Reading a binding site one replacement at a time: a nanobody against an ACT domain protein

The target is an ACT domain protein from Eubacteriales, and the binder is a nanobody.

Target sequence: MFIKQLSVFLENKRGRLVEITELIAQAGIDLRAVSLADTSDFGILRVIVDKPDEAEKVLRAAGHTVALTDVIAVGLKDDPGQFSKAIKVLAENNIQVEYMYAFTGNHQGTAYVIMKLDDLDAGIKALNQSGATILTTDDVYNM

Starting nanobody, numbered sequentially along the chain shown: QVQLQESGGGLVQAGGSLRLSCAASGNIDSFPLLGWYRQAPGKEREFVAAINKSGKAYYADSVKGRFTISRDNAKNTVYLQMNSLKPEDTAVYYCASLLEQYWGQGTQVTVSS

Here is the predicted structure of the unmutated complex.
Amino acid sequence: MFIKQLSVFLENKRGRLVEITELIAQAGIDLRAVSLADTSDFGILRVIVDKPDEAEKVLRAAGHTVALTDVIAVGLKDDPGQFSKAIKVLAENNIQVEYMYAFTGNHQGTAYVIMKLDDLDAGIKALNQSGATILTTDDVYNM
Amino acid sequence: QVQLQESGGGLVQAGGSLRLSCAASGNIDSFPLLGWYRQAPGKEREFVAAINKSGKAYYADSVKGRFTISRDNAKNTVYLQMNSLKPEDTAVYYCASLLEQYWGQGTQVTVSS
Repeated sequence: MFIKQLSVFLENKRGRLVEITELIAQAGIDLRAVSLADTSDFGILRVIVDKPDEAEKVLRAAGHTVALTDVIAVGLKDDPGQFSKAIKVLAENNIQVEYMYAFTGNHQGTAYVIMKLDDLDAGIKALNQSGATILTTDDVYNM
Repeated sequence: QVQLQESGGGLVQAGGSLRLSCAASGNIDSFPLLGWYRQAPGKEREFVAAINKSGKAYYADSVKGRFTISRDNAKNTVYLQMNSLKPEDTAVYYCASLLEQYWGQGTQVTVSS
């Protein structure tokens, strides 16, 4: 199953990150990963949380422009070259990585990377054949 | 699967007007933020305009006062009215869902001097 990423439009970045993170915290929702995609005109905040549907409702009720997007979480053992191996496998299967960012917190010696791919089903298949671990929704939401 | 379909591009003289349309379809219950990007030859794709479900519009500085974005929420269609066109507006114009990052195939706008 894919993981749901929260994507939030930031028309004015001053104070918006504080407001959004405080709303999530006040709702009792844990933050797993965060990334800011910034342009000269606006930003897009990307967040993985333990309760994505609730976070979407909370942020929409506060007036934020929000969407949920399907992504995967890829576990990479703490061995040299594991990340480049995963990227090479995706490239060999003609799968584009649209963006990626790191998971936060402790993960038992494994690094986790959030990836948005142009073909998530094919990407999961290719990465599994390479020995990479794809986190389940339980793995992400119940950490 | 979301599809974005642009129309309305073409050739126009400087000072003229064009109206672009983008019909969004697929299984998204709503499109929180729809808009337009453009890419001139040899340049990076740049933001032009966006509009949210409530009708609030956002514009790049280079087009403010000349371009107007509007939206028909019942049809998930966005429109870009381009007035006072300049040769610098020549580009392929792409419709996009900004948060989901779905992209149309683009429509050519050419402004002759």

Every structure and every verdict on binding here was computed; nothing was measured in a laboratory.

The first variant carried Q101N, in CDR3, the third of the nanobody's variable loops. In the starting design, our first baseline, Gln101 only brushed the target's Ile44 and Arg46. The predicted effect was positive, so Asn101 was carried forward into a new baseline. In the model, Asn101 formed a hydrogen bond with the target's Glu98. Asparagine keeps the amide of glutamine on a shorter side chain, and the likely gain was a defined polar partner in place of loose contact.

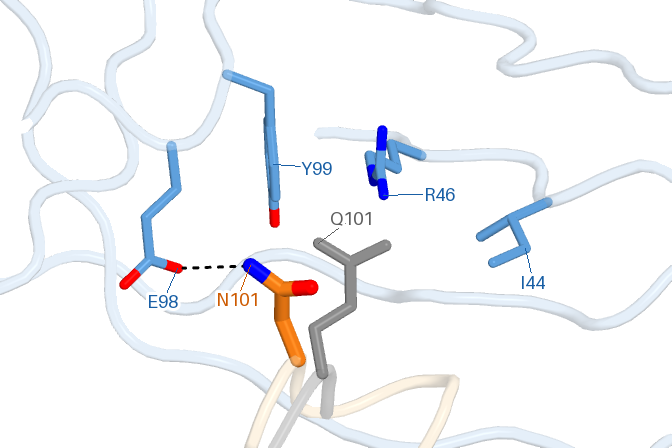
Close-up of Q101N, with the old side chain in gray, the new one in orange and the target's residues, including Ile44, Arg46 and Glu98, in blue. These views use one predicted model apiece and draw its polar contacts as dashes; the text follows the consensus of the predictions, so the two can differ.

Next came L99W, also in CDR3. Leu99 was packed among the target's Ser7, Phe9, Ile44, Thr65, Val66 and Ala67, and its backbone hydrogen-bonded to Thr69. Here the predicted effect was negative, and the baseline kept its leucine. Trp99 packed against only Ser7, Val8 and Phe9, and the backbone bond to Thr69 was gone. So was the bond between the binder's Asn101 and the target's Glu98. New contacts from the binder's Asn52 and Lys56 did not make up for this in the prediction. Tryptophan was probably too large for the space leucine had filled.

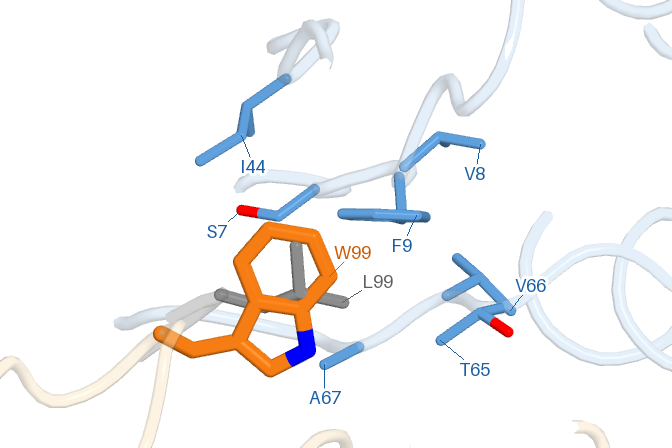
Close-up of L99W, with the target's Ser7, Val8, Phe9, Ile44, Thr65, Val66 and Ala67.

The third variant moved one residue back, to L98I. Leu98 rested against the target's Phe42. The predicted effect was neutral, and the baseline was unchanged. Ile98 still rested against Phe42, which is unsurprising: the two side chains have the same atoms in a different branching pattern, and both are greasy.

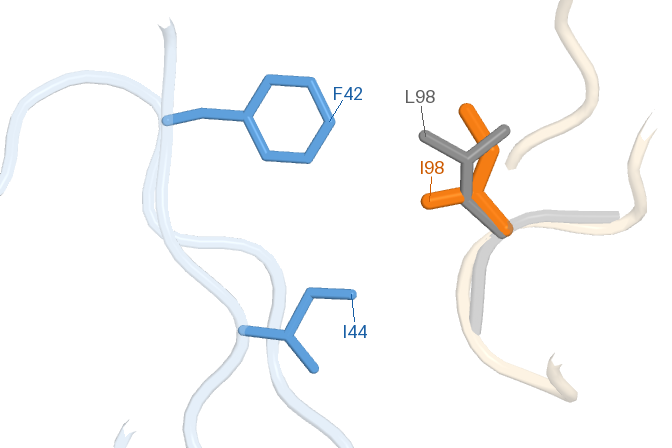
Close-up of L98I, with the target's Phe42 and Ile44.

In CDR1, the first variable loop, the replacement was L33V. Leu33 was in contact with the target's Phe9. Again the predicted effect was close to nil, so Leu33 stayed. Val33 kept the contact with Phe9. Valine is a little smaller but equally nonpolar, and that seems to have been enough at this spot.

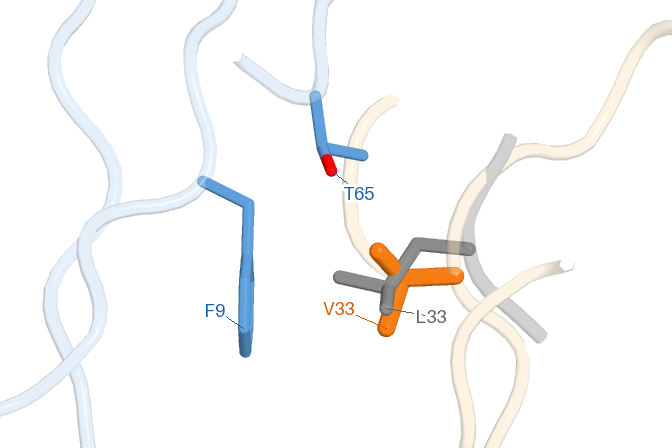
Close-up of L33V, with the target's Phe9 and Thr65.

Back in CDR3, the next variant tested E100D. Glu100 made only light contact with the target's Ala67, Thr69 and Lys116. The predicted effect was negative, and Glu100 was retained. Asp100 still grazed Ala67 and Thr69 but no longer reached Lys116. Since the charge was the same, the shorter side chain is the likeliest cause, though contacts this light make that a tentative reading.

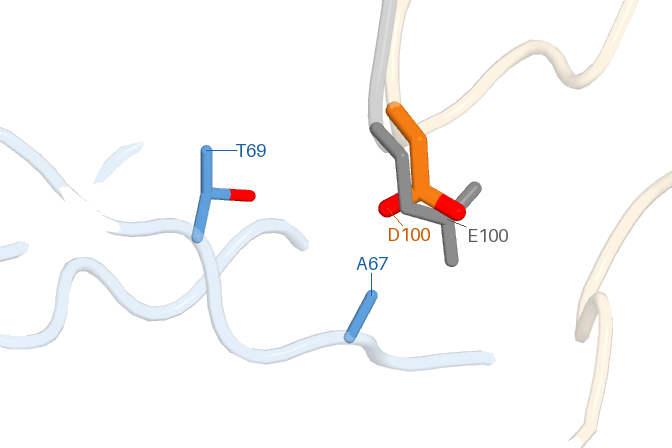
Close-up of E100D, with the target's Ala67 and Thr69.

Then two replacements arrived together: Y58R in CDR2, the second variable loop, and L99F in CDR3. Tyr58 packed against the target's Phe9 and Glu11, while Leu99 sat in the cluster described earlier, from Ser7 to Ala67. The predicted effect was strongly negative, and neither replacement was kept. The model no longer placed either new side chain reliably against the target. One change removed an aromatic ring and the other enlarged a buried greasy residue; this variant alone cannot say which did the harm.

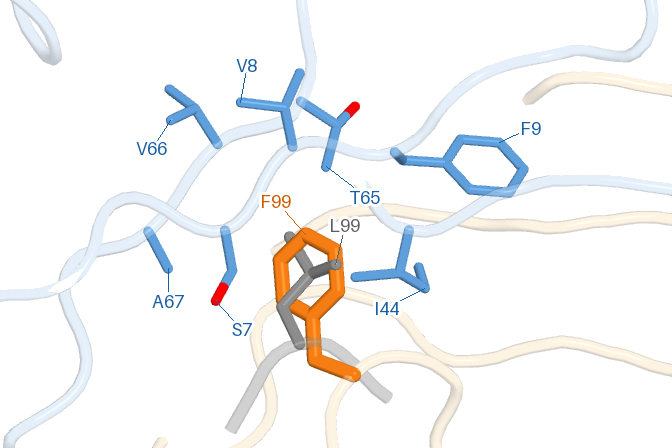
Close-up of L99F, with the target's Ser7, Val8, Phe9, Ile44, Thr65, Val66 and Ala67.

K53D followed, in CDR2. Lys53 had no lasting contact with the target. For this variant the predicted effect was positive, and Asp53 joined Asn101 in the new baseline. Asp53 formed a salt bridge with the target's Arg60, and the neighboring Asn52 of the binder gained a hydrogen bond to Thr65. The plain inference is one of charge: a negative side chain suits a place near an arginine, where a lysine does not.

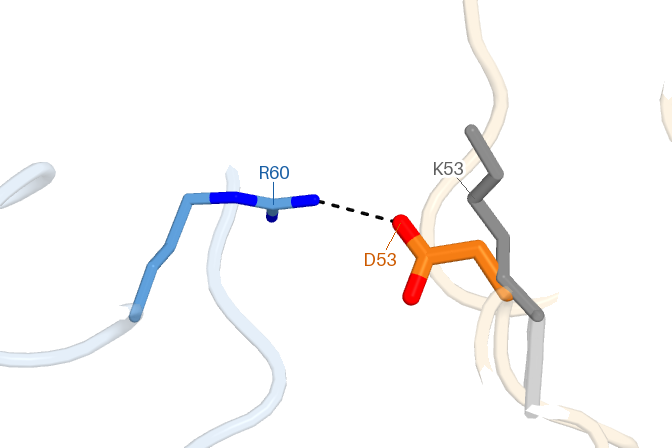
Close-up of K53D, with the target's Arg60.

The next replacement, K56R, was also in CDR2. Lys56 lay near the target's Arg16, a residue of like charge, in the neighborhood of Glu11. The predicted effect was neutral, and Lys56 remained. Arg56 made a salt bridge with Glu11 but was still close to Arg16. Attraction to one and repulsion from the other may have roughly offset each other.

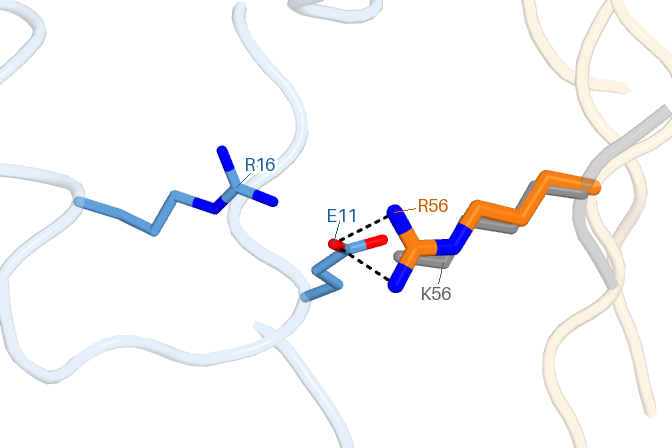
Close-up of K56R, with the target's Glu11 and Arg16.

Two neighbors in CDR3 then changed at once, L98I and L99V. Leu98 touched the target's Phe42, and Leu99 filled its cluster of Ser7, Phe9, Ile44, Thr65, Val66 and Ala67. This time the predicted effect was negative, and the baseline kept both leucines. The whole pose shifted. Val99 packed only on Ala67, Ile98 just grazed Ile44, and the bond between Asn101 and Glu98 was lost. Because L98I alone had been neutral on an earlier baseline, suspicion falls on L99V, whose smaller side chain would fill less of the space, but the pair was not separated here.

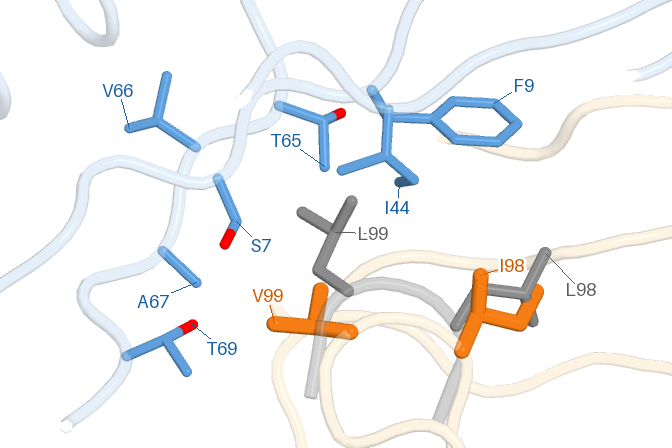
Close-up of L99V and L98I, with the target's Ser7, Phe9, Ile44, Thr65, Val66, Ala67 and Thr69.

D29L, in CDR1, was tried next. Asp29 had no steady contact with the target. The predicted effect was negligible, and Asp29 stayed. Leu29 found no steady contact either, so a change from charged to greasy had little at the interface to act on.

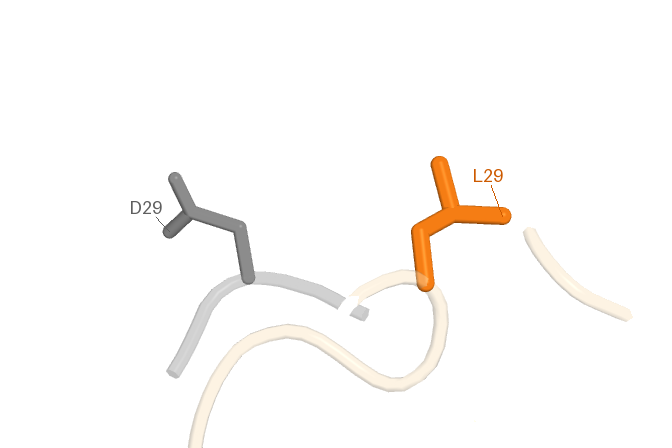
Close-up of D29L, with the old binder laid onto the new pose and no target residue near enough to be drawn.

Position 58 came up again, now by itself, with Y58E. Tyr58 was packed against the target's Phe9 and Glu11. The predicted effect was strongly negative, and the tyrosine was retained. Glu58 still touched both residues, so the contacts were not simply lost. What changed was their character: a negative charge now sat close to the target's own Glu11, and repulsion is the likely reason.

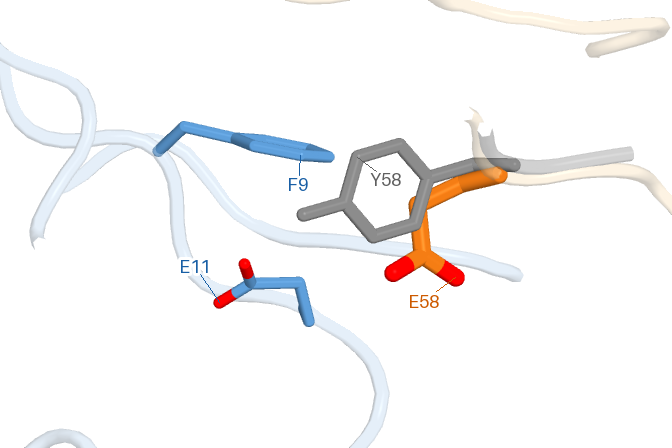
Close-up of Y58E, with the target's Phe9 and Glu11.

Position 99 was also revisited, with L99S. Leu99 still occupied the same greasy cluster between Ser7 and Ala67. The predicted effect was strongly negative, and Leu99 was kept. The pose shifted, and Ser99 did no more than graze Ser7, Ala67 and Thr69. A small polar side chain probably could not replace the nonpolar packing that leucine supplied.

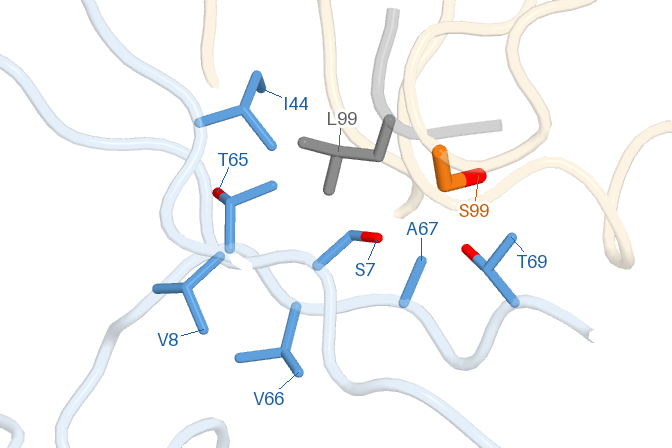
Close-up of L99S, with the target's Ser7, Val8, Ile44, Thr65, Val66, Ala67 and Thr69.

The same residue was then changed by L99N, with the same leucine contacts at stake. Once more the predicted effect was strongly negative, and the baseline did not move. The model gave no dependable placement for Asn99. Asparagine is closer to leucine in size than serine is, so polarity in a mostly nonpolar setting looks like the likelier problem.

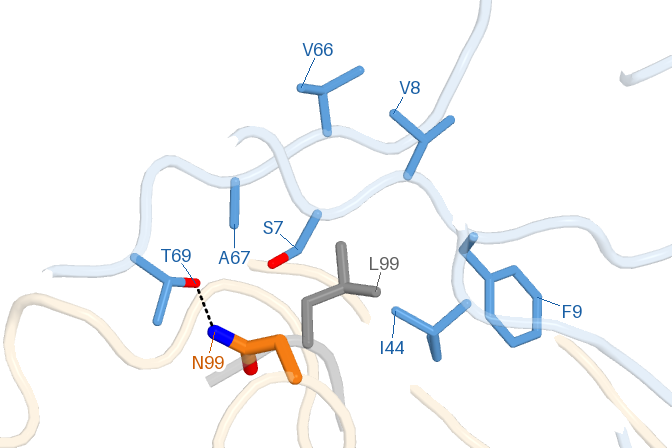
Close-up of L99N, with the target's Ser7, Val8, Phe9, Ile44, Val66, Ala67 and Thr69.

Another pair followed: G55L in CDR2 and L98I in CDR3. Gly55 had no steady contact with the target, and Leu98 rested on Phe42. The predicted effect was positive, and both replacements were carried forward. Yet Leu55 made no steady contact, and Ile98 rested on Phe42 just as leucine had. The contacts do not explain the gain. L98I had been neutral alone on an earlier baseline, which hints at G55L, but G55L was never tested alone.

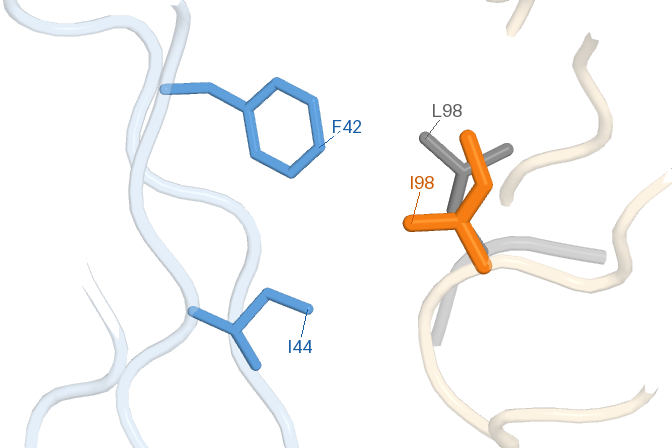
Close-up of L98I, with the target's Phe42 and Ile44.

L33F returned to CDR1, where Leu33 touched the target's Phe9. The predicted effect was neutral, and Leu33 stayed. Phe33 kept Phe9 and added contact with Thr65, as a larger side chain might, but the extra contact brought no predicted benefit.

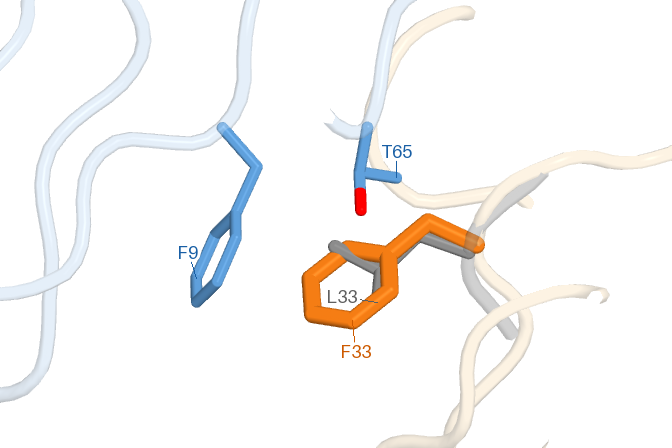
Close-up of L33F, with the target's Phe9 and Thr65.

In CDR2, the variant N52H replaced an asparagine that hydrogen-bonded to the target's Thr65. The predicted effect was negative, and Asn52 was retained. His52 kept that bond and also packed on Phe9. Elsewhere, though, the binder's Pro32 lost Val66 and Ala67, and Asp53 lost its salt bridge with Arg60. The bulkier ring may have disturbed its surroundings, costing more than it added.

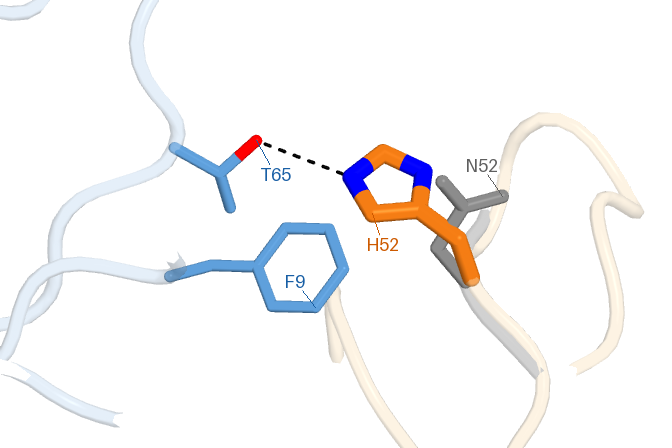
Close-up of N52H, with the old binder laid onto the new pose and the target's Phe9 and Thr65.

The last variant joined P32K in CDR1 with Y58N in CDR2. Pro32 packed on the target's Val66 and Ala67, and Tyr58 on Phe9 and Glu11. The predicted effect was strongly negative, and both original residues stayed. Neither new side chain was placed with confidence. Both replacements gave up nonpolar surface, but their shares of the damage cannot be separated.

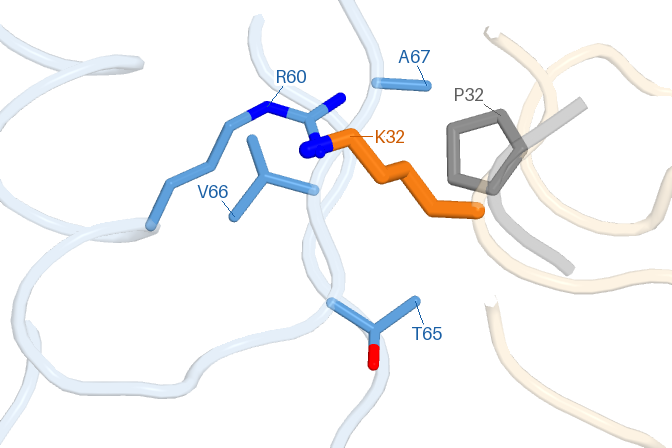
Close-up of P32K, with the variant laid onto the earlier design's pose and the target's Arg60, Thr65, Val66 and Ala67.

The best design overall was therefore the baseline carrying Q101N, K53D, G55L and L98I. Its predicted effect relative to the start was strongly positive, with moderate confidence in the modelled interface.

Final nanobody: QVQLQESGGGLVQAGGSLRLSCAASGNIDSFPLLGWYRQAPGKEREFVAAINDSLKAYYADSVKGRFTISRDNAKNTVYLQMNSLKPEDTAVYYCASILENYWGQGTQVTVSS

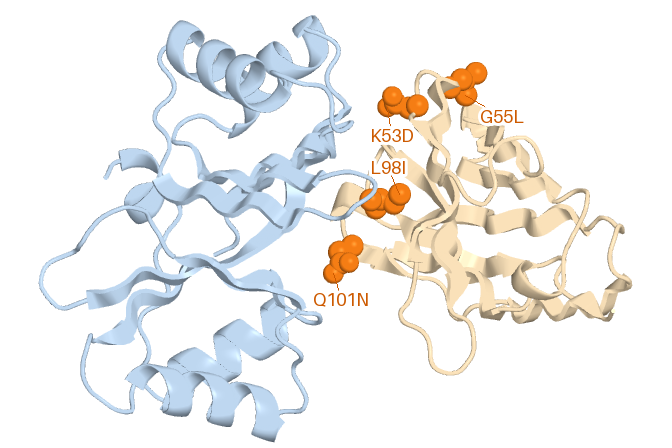
The whole final complex, with the target in pale blue, the binder in pale orange and the side chains that differ from the start as orange spheres.

What does this target want from a binder? The predictions favor a greasy center with matched charges and polar groups around it. Position 99 carries much of that center, and leucine suited it best: tryptophan, serine and asparagine all did worse, as did the pairs containing phenylalanine or valine. Position 58 favors tyrosine against Phe9 and Glu11; a negative charge there should be avoided, while the arginine and asparagine results came only in pairs. Position 33 needs something nonpolar and tolerates a range of sizes, and position 98 accepts leucine or isoleucine against Phe42. Around the edge, the predictions favor aspartate at 53 facing Arg60, lysine or arginine at 56 near Glu11, asparagine at 52 for Thr65 and at 101 for Glu98, and glutamate rather than the shorter aspartate at 100. Proline at 32 packs well on Val66 and Ala67, though its replacement was tested only alongside another. Leucine at 55 came with a gain that remains unexplained.